Student: This site on a Streptococcus ABC transporter is mostly helical, with methionine and leucines lying among charged and polar side chains. How does a minibinder cover the greasy groups while satisfying their polar neighbours?

The target is: MIEDVIDAINGLIYLIEKFKINGLQVQVDYLKHLEQELRENSVPDLTTRQKMTIYNQLFPPRGGLSDINYWTNDFESRKQINEQLNTLKTVISDYLLLD

The starting binder is: RRPLRLINGLFVLEEDEEGEAEPTPDGIRFPFKLFDRKDLDEPLGEAYVVADSLEDLRAGRPKYASVFVDGDDDEIVIDLENFRDRIRVVQ

A model of the two together, with the target as the first chain:
């Protein structure tokens, strides 16, 4: 559902900013833009071309959300945060490429 | 024989019989055309699907696709191996 995608976007932005994950400001800007688009265009869904373009902006072959990773010395914190990051990014990528 | 298709709810990748397969370090690179699932008359772009062999590709074991949407110069890489059980291989 679109609400689940919006929630994932907000959750991902929150984690990136809270844990100061570097190198993703461009993707955060694209995520904010995607959220706005989803809230404003609720009746016609994004076209296949639009979704693929957005996917490439968020998940480029190198860098971006594909390579998102949080490093900390505390193993349990590192594991929990990276699991959340991976879950949230998967909701977004599934929407853009499989839905 | 019919062209091979890789299908989900969003797009179709259809084997481009006019192109030639190429060996690469990652496997064999097979040419495809990209279509919107809802418009199979006009391709959206080109794609190249990589698999270890033609047999693997036909058996539903592609590795990834490099996709190029018409009008965009950028490569989109779709992980087909680990990413999705939701892509069907049809012939």

Tutor: We can compare each mutant with the baseline, the best design so far. Structures and outcomes alike come from computation, and none is measured at the bench.

Student: What happens on changing the binder's valine 69 to leucine?

Tutor: Predicted affinity rises sharply, and this becomes the baseline. Either residue reaches from its strand to the target's Arg49 and Met52, so the longer leucine probably fills that space better.

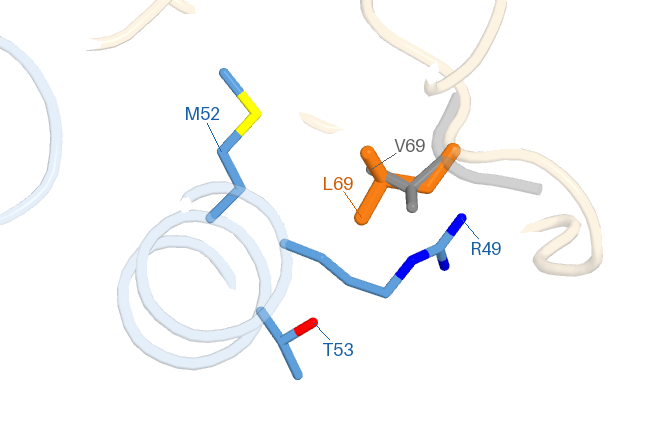
Valine 69 to leucine beside Arg49, Met52 and Thr53, with the old side chain gray, the new one orange and target residues blue. Only one of the repeated predictions is pictured each time, with dashes for its possible hydrogen bonds; the text counts only contacts that most of the models share.

Student: And leucine 10 to tyrosine?

Tutor: It underperforms badly in silico. This loop position keeps the target's Thr48, Lys51 and Leu97 and adds Leu96, Leu98 and Asp99. Those gains don't explain the result, though the large ring may fit awkwardly.

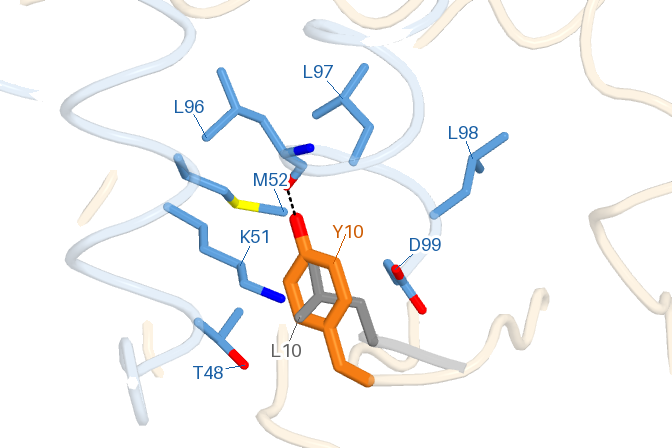
Leucine 10 to tyrosine near target Thr48, Lys51 and Leu96 through Asp99.

Student: What about leucine 69 to lysine?

Tutor: The predicted effect is strongly negative, and the binder can no longer be placed reliably. A charge probably sits poorly where leucine meets the target's greasy Met52 and positive Arg49.

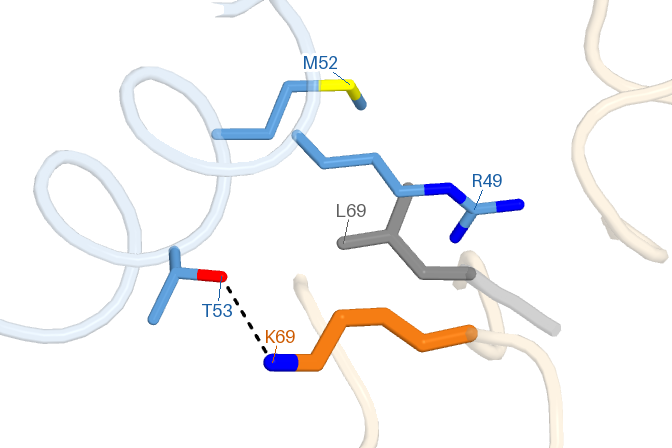
Leucine 69 to lysine near target Arg49 and Met52.

Student: Suppose we combine glutamate 75 to leucine with asparagine 82 to arginine?

Tutor: The pair is predicted to strengthen binding, and both loop mutations are kept. Leu75 rests against the target's Pro61, which glutamate only grazes. Arg82 hydrogen-bonds to target Ser93 and forms a salt bridge with Asp94, whereas asparagine has no lasting partner. Neither mutation can be credited alone.

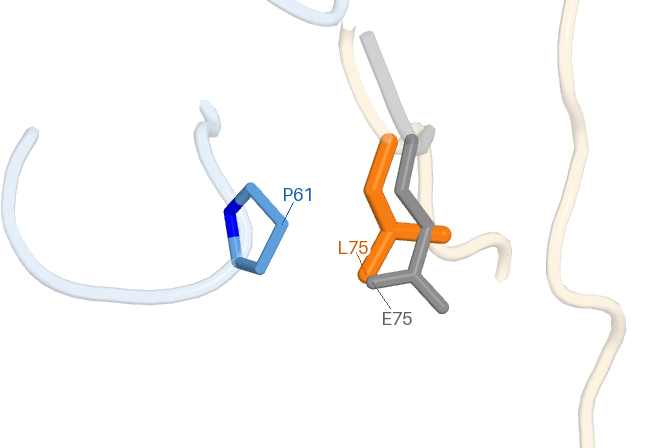
Glutamate 75 to leucine beside target Pro61.

Student: How does phenylalanine 83 to tyrosine fare?

Tutor: Predicted affinity holds level, so phenylalanine stays. Both rings extend from their loop onto the target's Leu97 and Leu98. New hydrogen bonds, from tyrosine to target Ser93 and from binder Arg82 to target Thr90, bring no evident benefit.

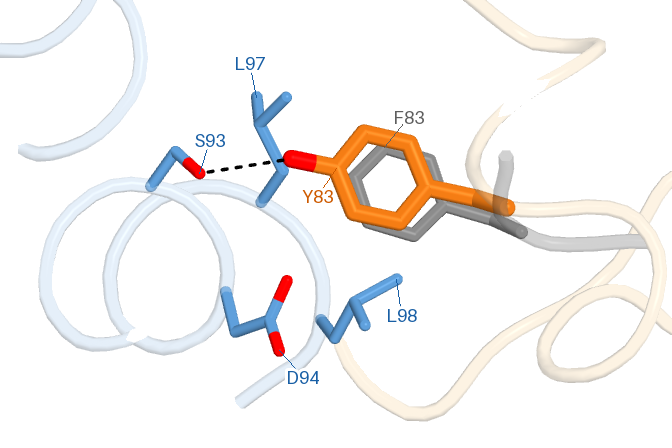
Phenylalanine 83 to tyrosine near target Ser93, Leu97 and Leu98.

Student: And aspartate 74 to glycine?

Tutor: This mutant is predicted to bind more weakly. Aspartate merely brushes the target's Asn56, but with glycine nearby contacts shift: some form, while binder Leu75 leaves target Pro61 and binder Ile76 leaves target Met52. A floppier loop may be responsible.

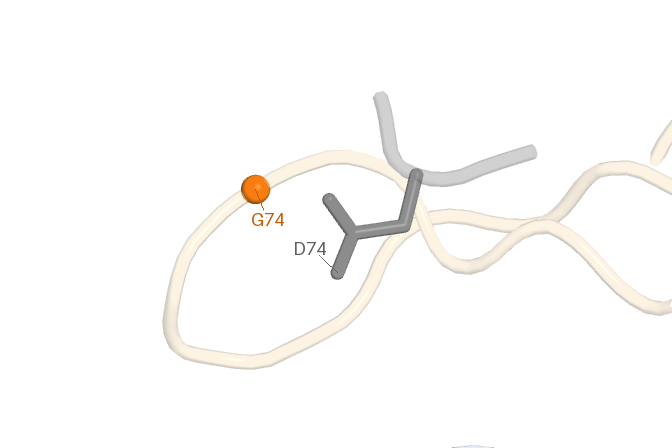
Aspartate 74 to glycine, with the old binder laid onto the new pose and no target residue close enough to draw.

Student: What does asparagine 8 to lysine do?

Tutor: Predicted affinity falls steeply. This strand position trades a hydrogen bond to the target's Leu97 backbone for packing against Leu98, and the binder's Leu10 and Phe11 lose contacts. Charge beside those target leucines is plausibly costly.

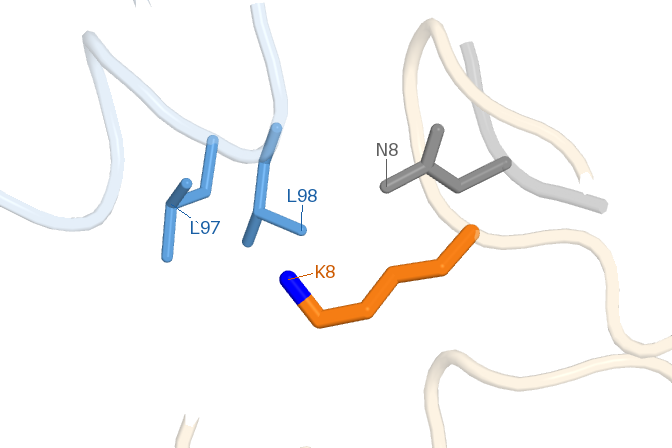
Asparagine 8 to lysine beside target Leu97 and Leu98.

Student: And leucine 34 to lysine?

Tutor: It is predicted to weaken binding greatly, with no trustworthy arrangement of the complex. Leucine lies on a strand against the target's Met52, where burying a charge would probably be expensive.

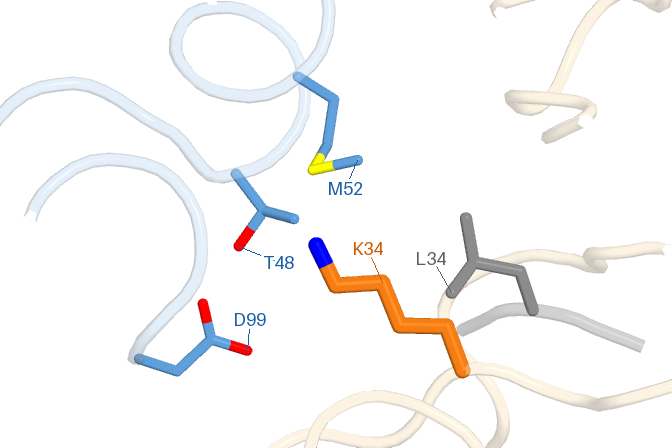
Leucine 34 to lysine near target Thr48, Met52 and Asp99.

Student: What about arginine 86 to tyrosine?

Tutor: The predicted effect is neutral, and arginine stays. Both loop residues lean on the target's Leu98, suggesting that a ring can substitute for arginine's hydrocarbon stem.

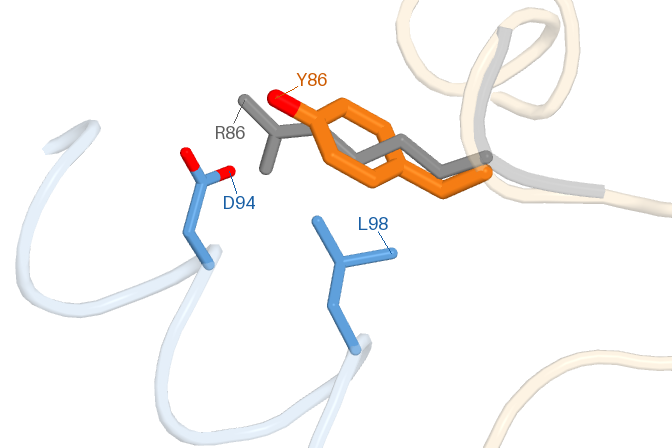
Arginine 86 to tyrosine beside target Asp94 and Leu98.

Student: How about phenylalanine 11 to glutamine?

Tutor: That mutant underperforms in silico. Glutamine still reaches the target's Met52, but binder Asn8 and Leu10 lose their hydrogen bonds to target Leu97 and Thr48, respectively. The ring may brace this strand and the adjoining loop.

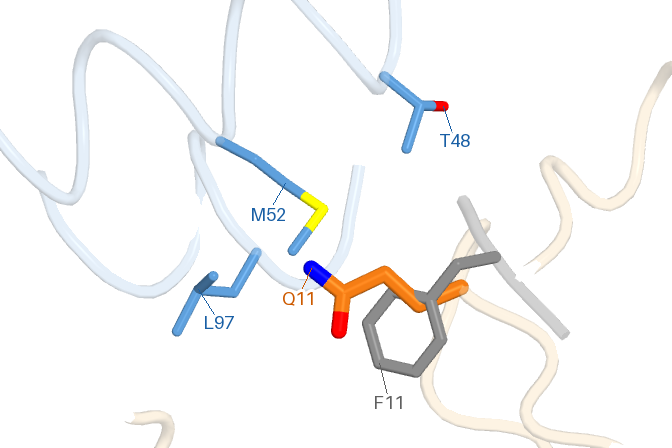
Phenylalanine 11 to glutamine near target Thr48, Met52 and Leu97.

Student: And glycine 9 to alanine?

Tutor: Predicted binding is essentially unchanged, so the baseline stands. With or without the methyl group, this loop residue only skims the target's Leu98.

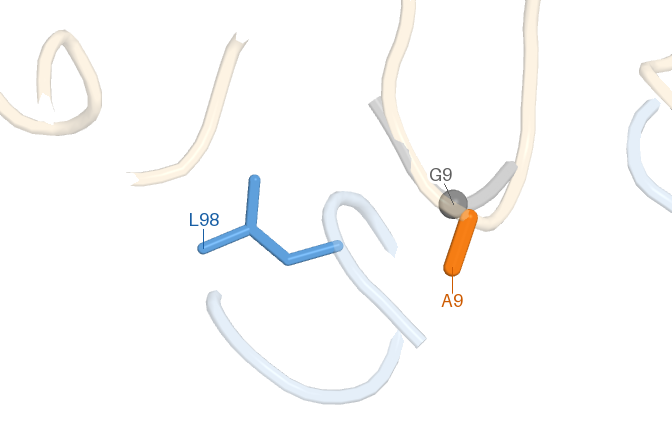
Glycine 9 to alanine near target Leu98.

Student: What comes of leucine 44 to tyrosine?

Tutor: It is predicted to bind far more weakly. This strand residue switches from the target's Thr48 to Arg49, and binder Leu10 and Asp36 also stop packing against Thr48. The ring seems too bulky for that cluster.

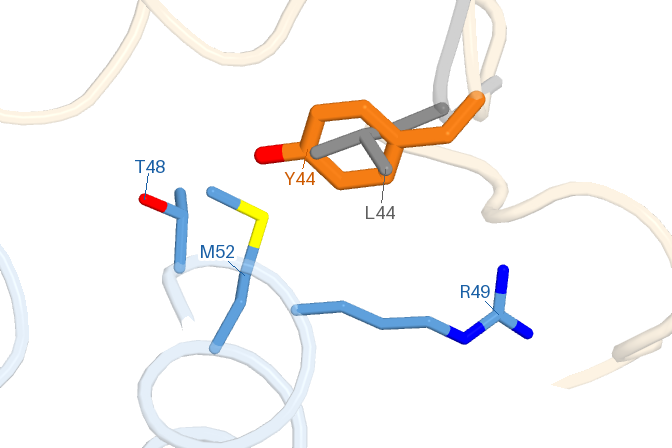
Leucine 44 to tyrosine near target Thr48, Arg49 and Met52.

Student: Suppose we pair leucine 75 to glutamate with isoleucine 76 to methionine?

Tutor: The predicted effect is negative. Methionine keeps isoleucine's target partners, Met52, Tyr55 and Asn56, but glutamate hardly reaches target Pro61, and binder Leu69 loses target Arg49. Reduced packing may explain it, though the mutations' separate effects are unknown.

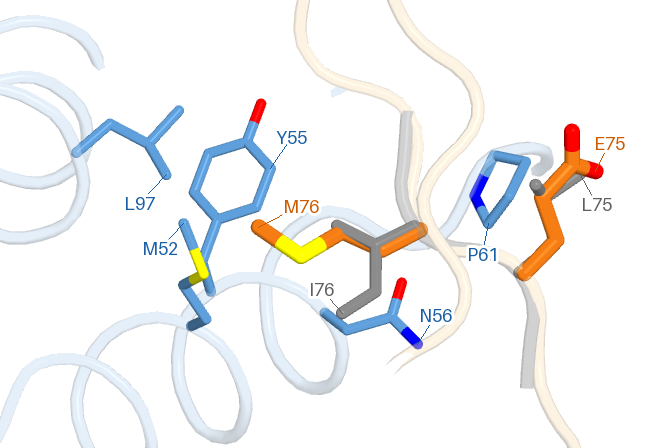
Leucine 75 to glutamate and isoleucine 76 to methionine near target Met52, Tyr55, Asn56 and Pro61.

Student: And asparagine 8 to isoleucine with isoleucine 78 to tryptophan?

Tutor: Together they roughly match the baseline in silico, and neither is kept. Ile8 gives up the hydrogen bond to target Leu97, while Trp78, on a strand, touches target Met52 as well as Leu97. Binder Leu34 loses Met52, so gains and losses may cancel.

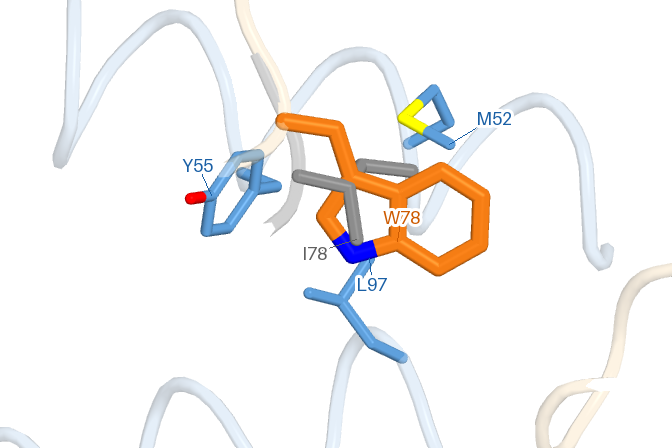
Isoleucine 78 to tryptophan near target Met52, Tyr55 and Leu97.

Student: What about asparagine 8 to leucine?

Tutor: It outperforms the baseline in silico and replaces it. Leucine exchanges the hydrogen bond to target Leu97 for packing against Leu98. Binder Leu10 now pairs its backbone with that of target Leu97 instead of bonding to Thr48, and binder Phe11 moves from Met52 to Leu97. Since lysine also reaches Leu98, leucine's advantage probably lies in doing so without a charge.

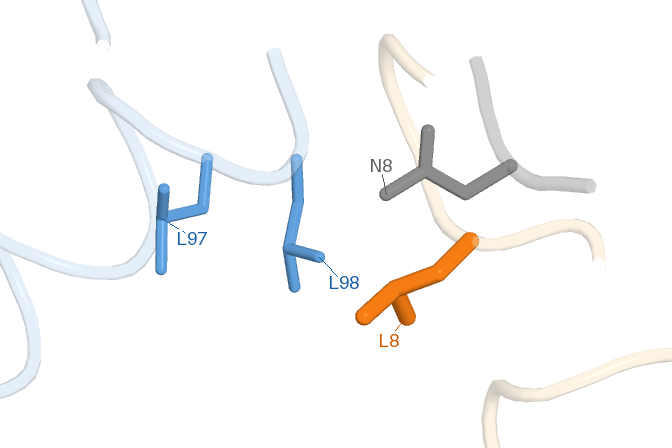
Asparagine 8 to leucine beside target Leu97 and Leu98.

Student: How does leucine 10 to histidine fare?

Tutor: Predicted affinity barely moves, so leucine remains. Histidine loses the target's Leu98 but hydrogen-bonds to Thr48 and the backbones of Leu96 and Leu97, which may compensate.

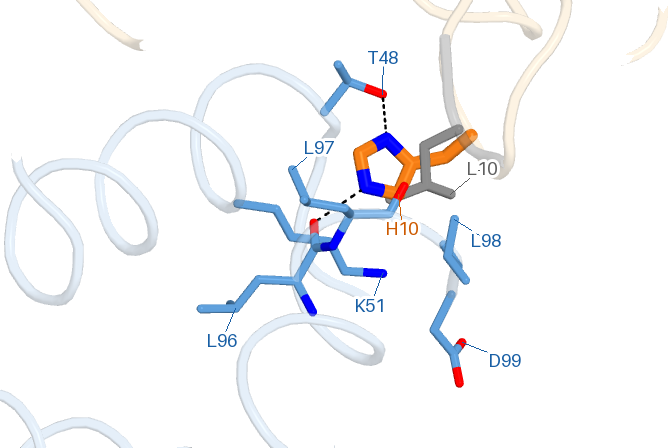
Leucine 10 to histidine near target Thr48, Lys51, Leu96 and Leu97.

Student: And leucine 10 to arginine?

Tutor: Predicted affinity falls a long way. Despite hydrogen bonds to the target's Thr48 and the backbones of Leu46 and Asp99, arginine abandons Leu97 and Leu98 and brings its charge near Lys51. Repulsion and lost packing likely dominate.

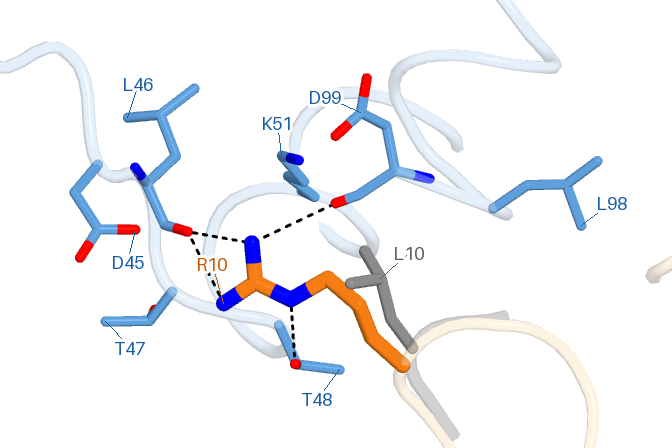
Leucine 10 to arginine near target Leu46, Thr48, Lys51 and Asp99.

Student: Which design is best overall?

Tutor: The one carrying Leu8, Leu69, Leu75 and Arg82, which is predicted to bind far more tightly than the start, with a confidently modelled interface.

Its sequence is: RRPLRLILGLFVLEEDEEGEAEPTPDGIRFPFKLFDRKDLDEPLGEAYVVADSLEDLRAGRPKYASVFLDGDDDLIVIDLERFRDRIRVVQ

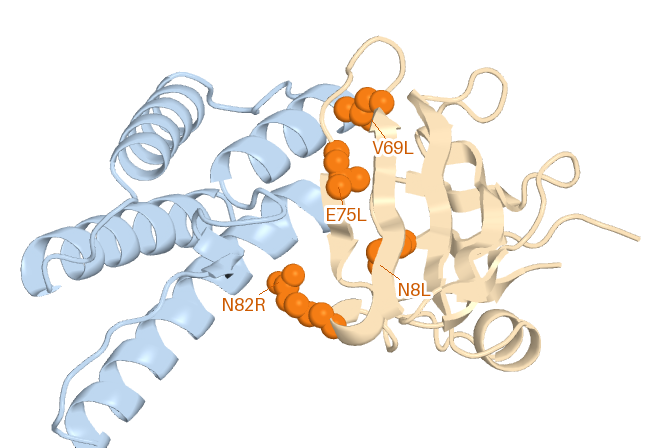
The whole final complex, with the target pale blue, the binder pale orange and side chains that differ from the start as orange spheres.

Student: So what does this target want from a binder?

Tutor: The predictions favor well-fitted nonpolar side chains: the binder's Leu34 and Leu69 on target Met52, its Leu44 on target Thr48, and its Leu8, Leu10, Phe11 and Phe83 around target Leu97 and Leu98. They also favor binder Leu75 and Arg82 together, facing the target's Pro61 and Asp94, and aspartate over glycine at 74.

They disfavor lysine at binder positions 8, 34 and 69, glutamine at 11, tyrosine at 44, and tyrosine or arginine at 10, although histidine is tolerated there. In these models, extra hydrogen bonds are no guarantee of a gain, and size and charge need to suit the surrounding surface.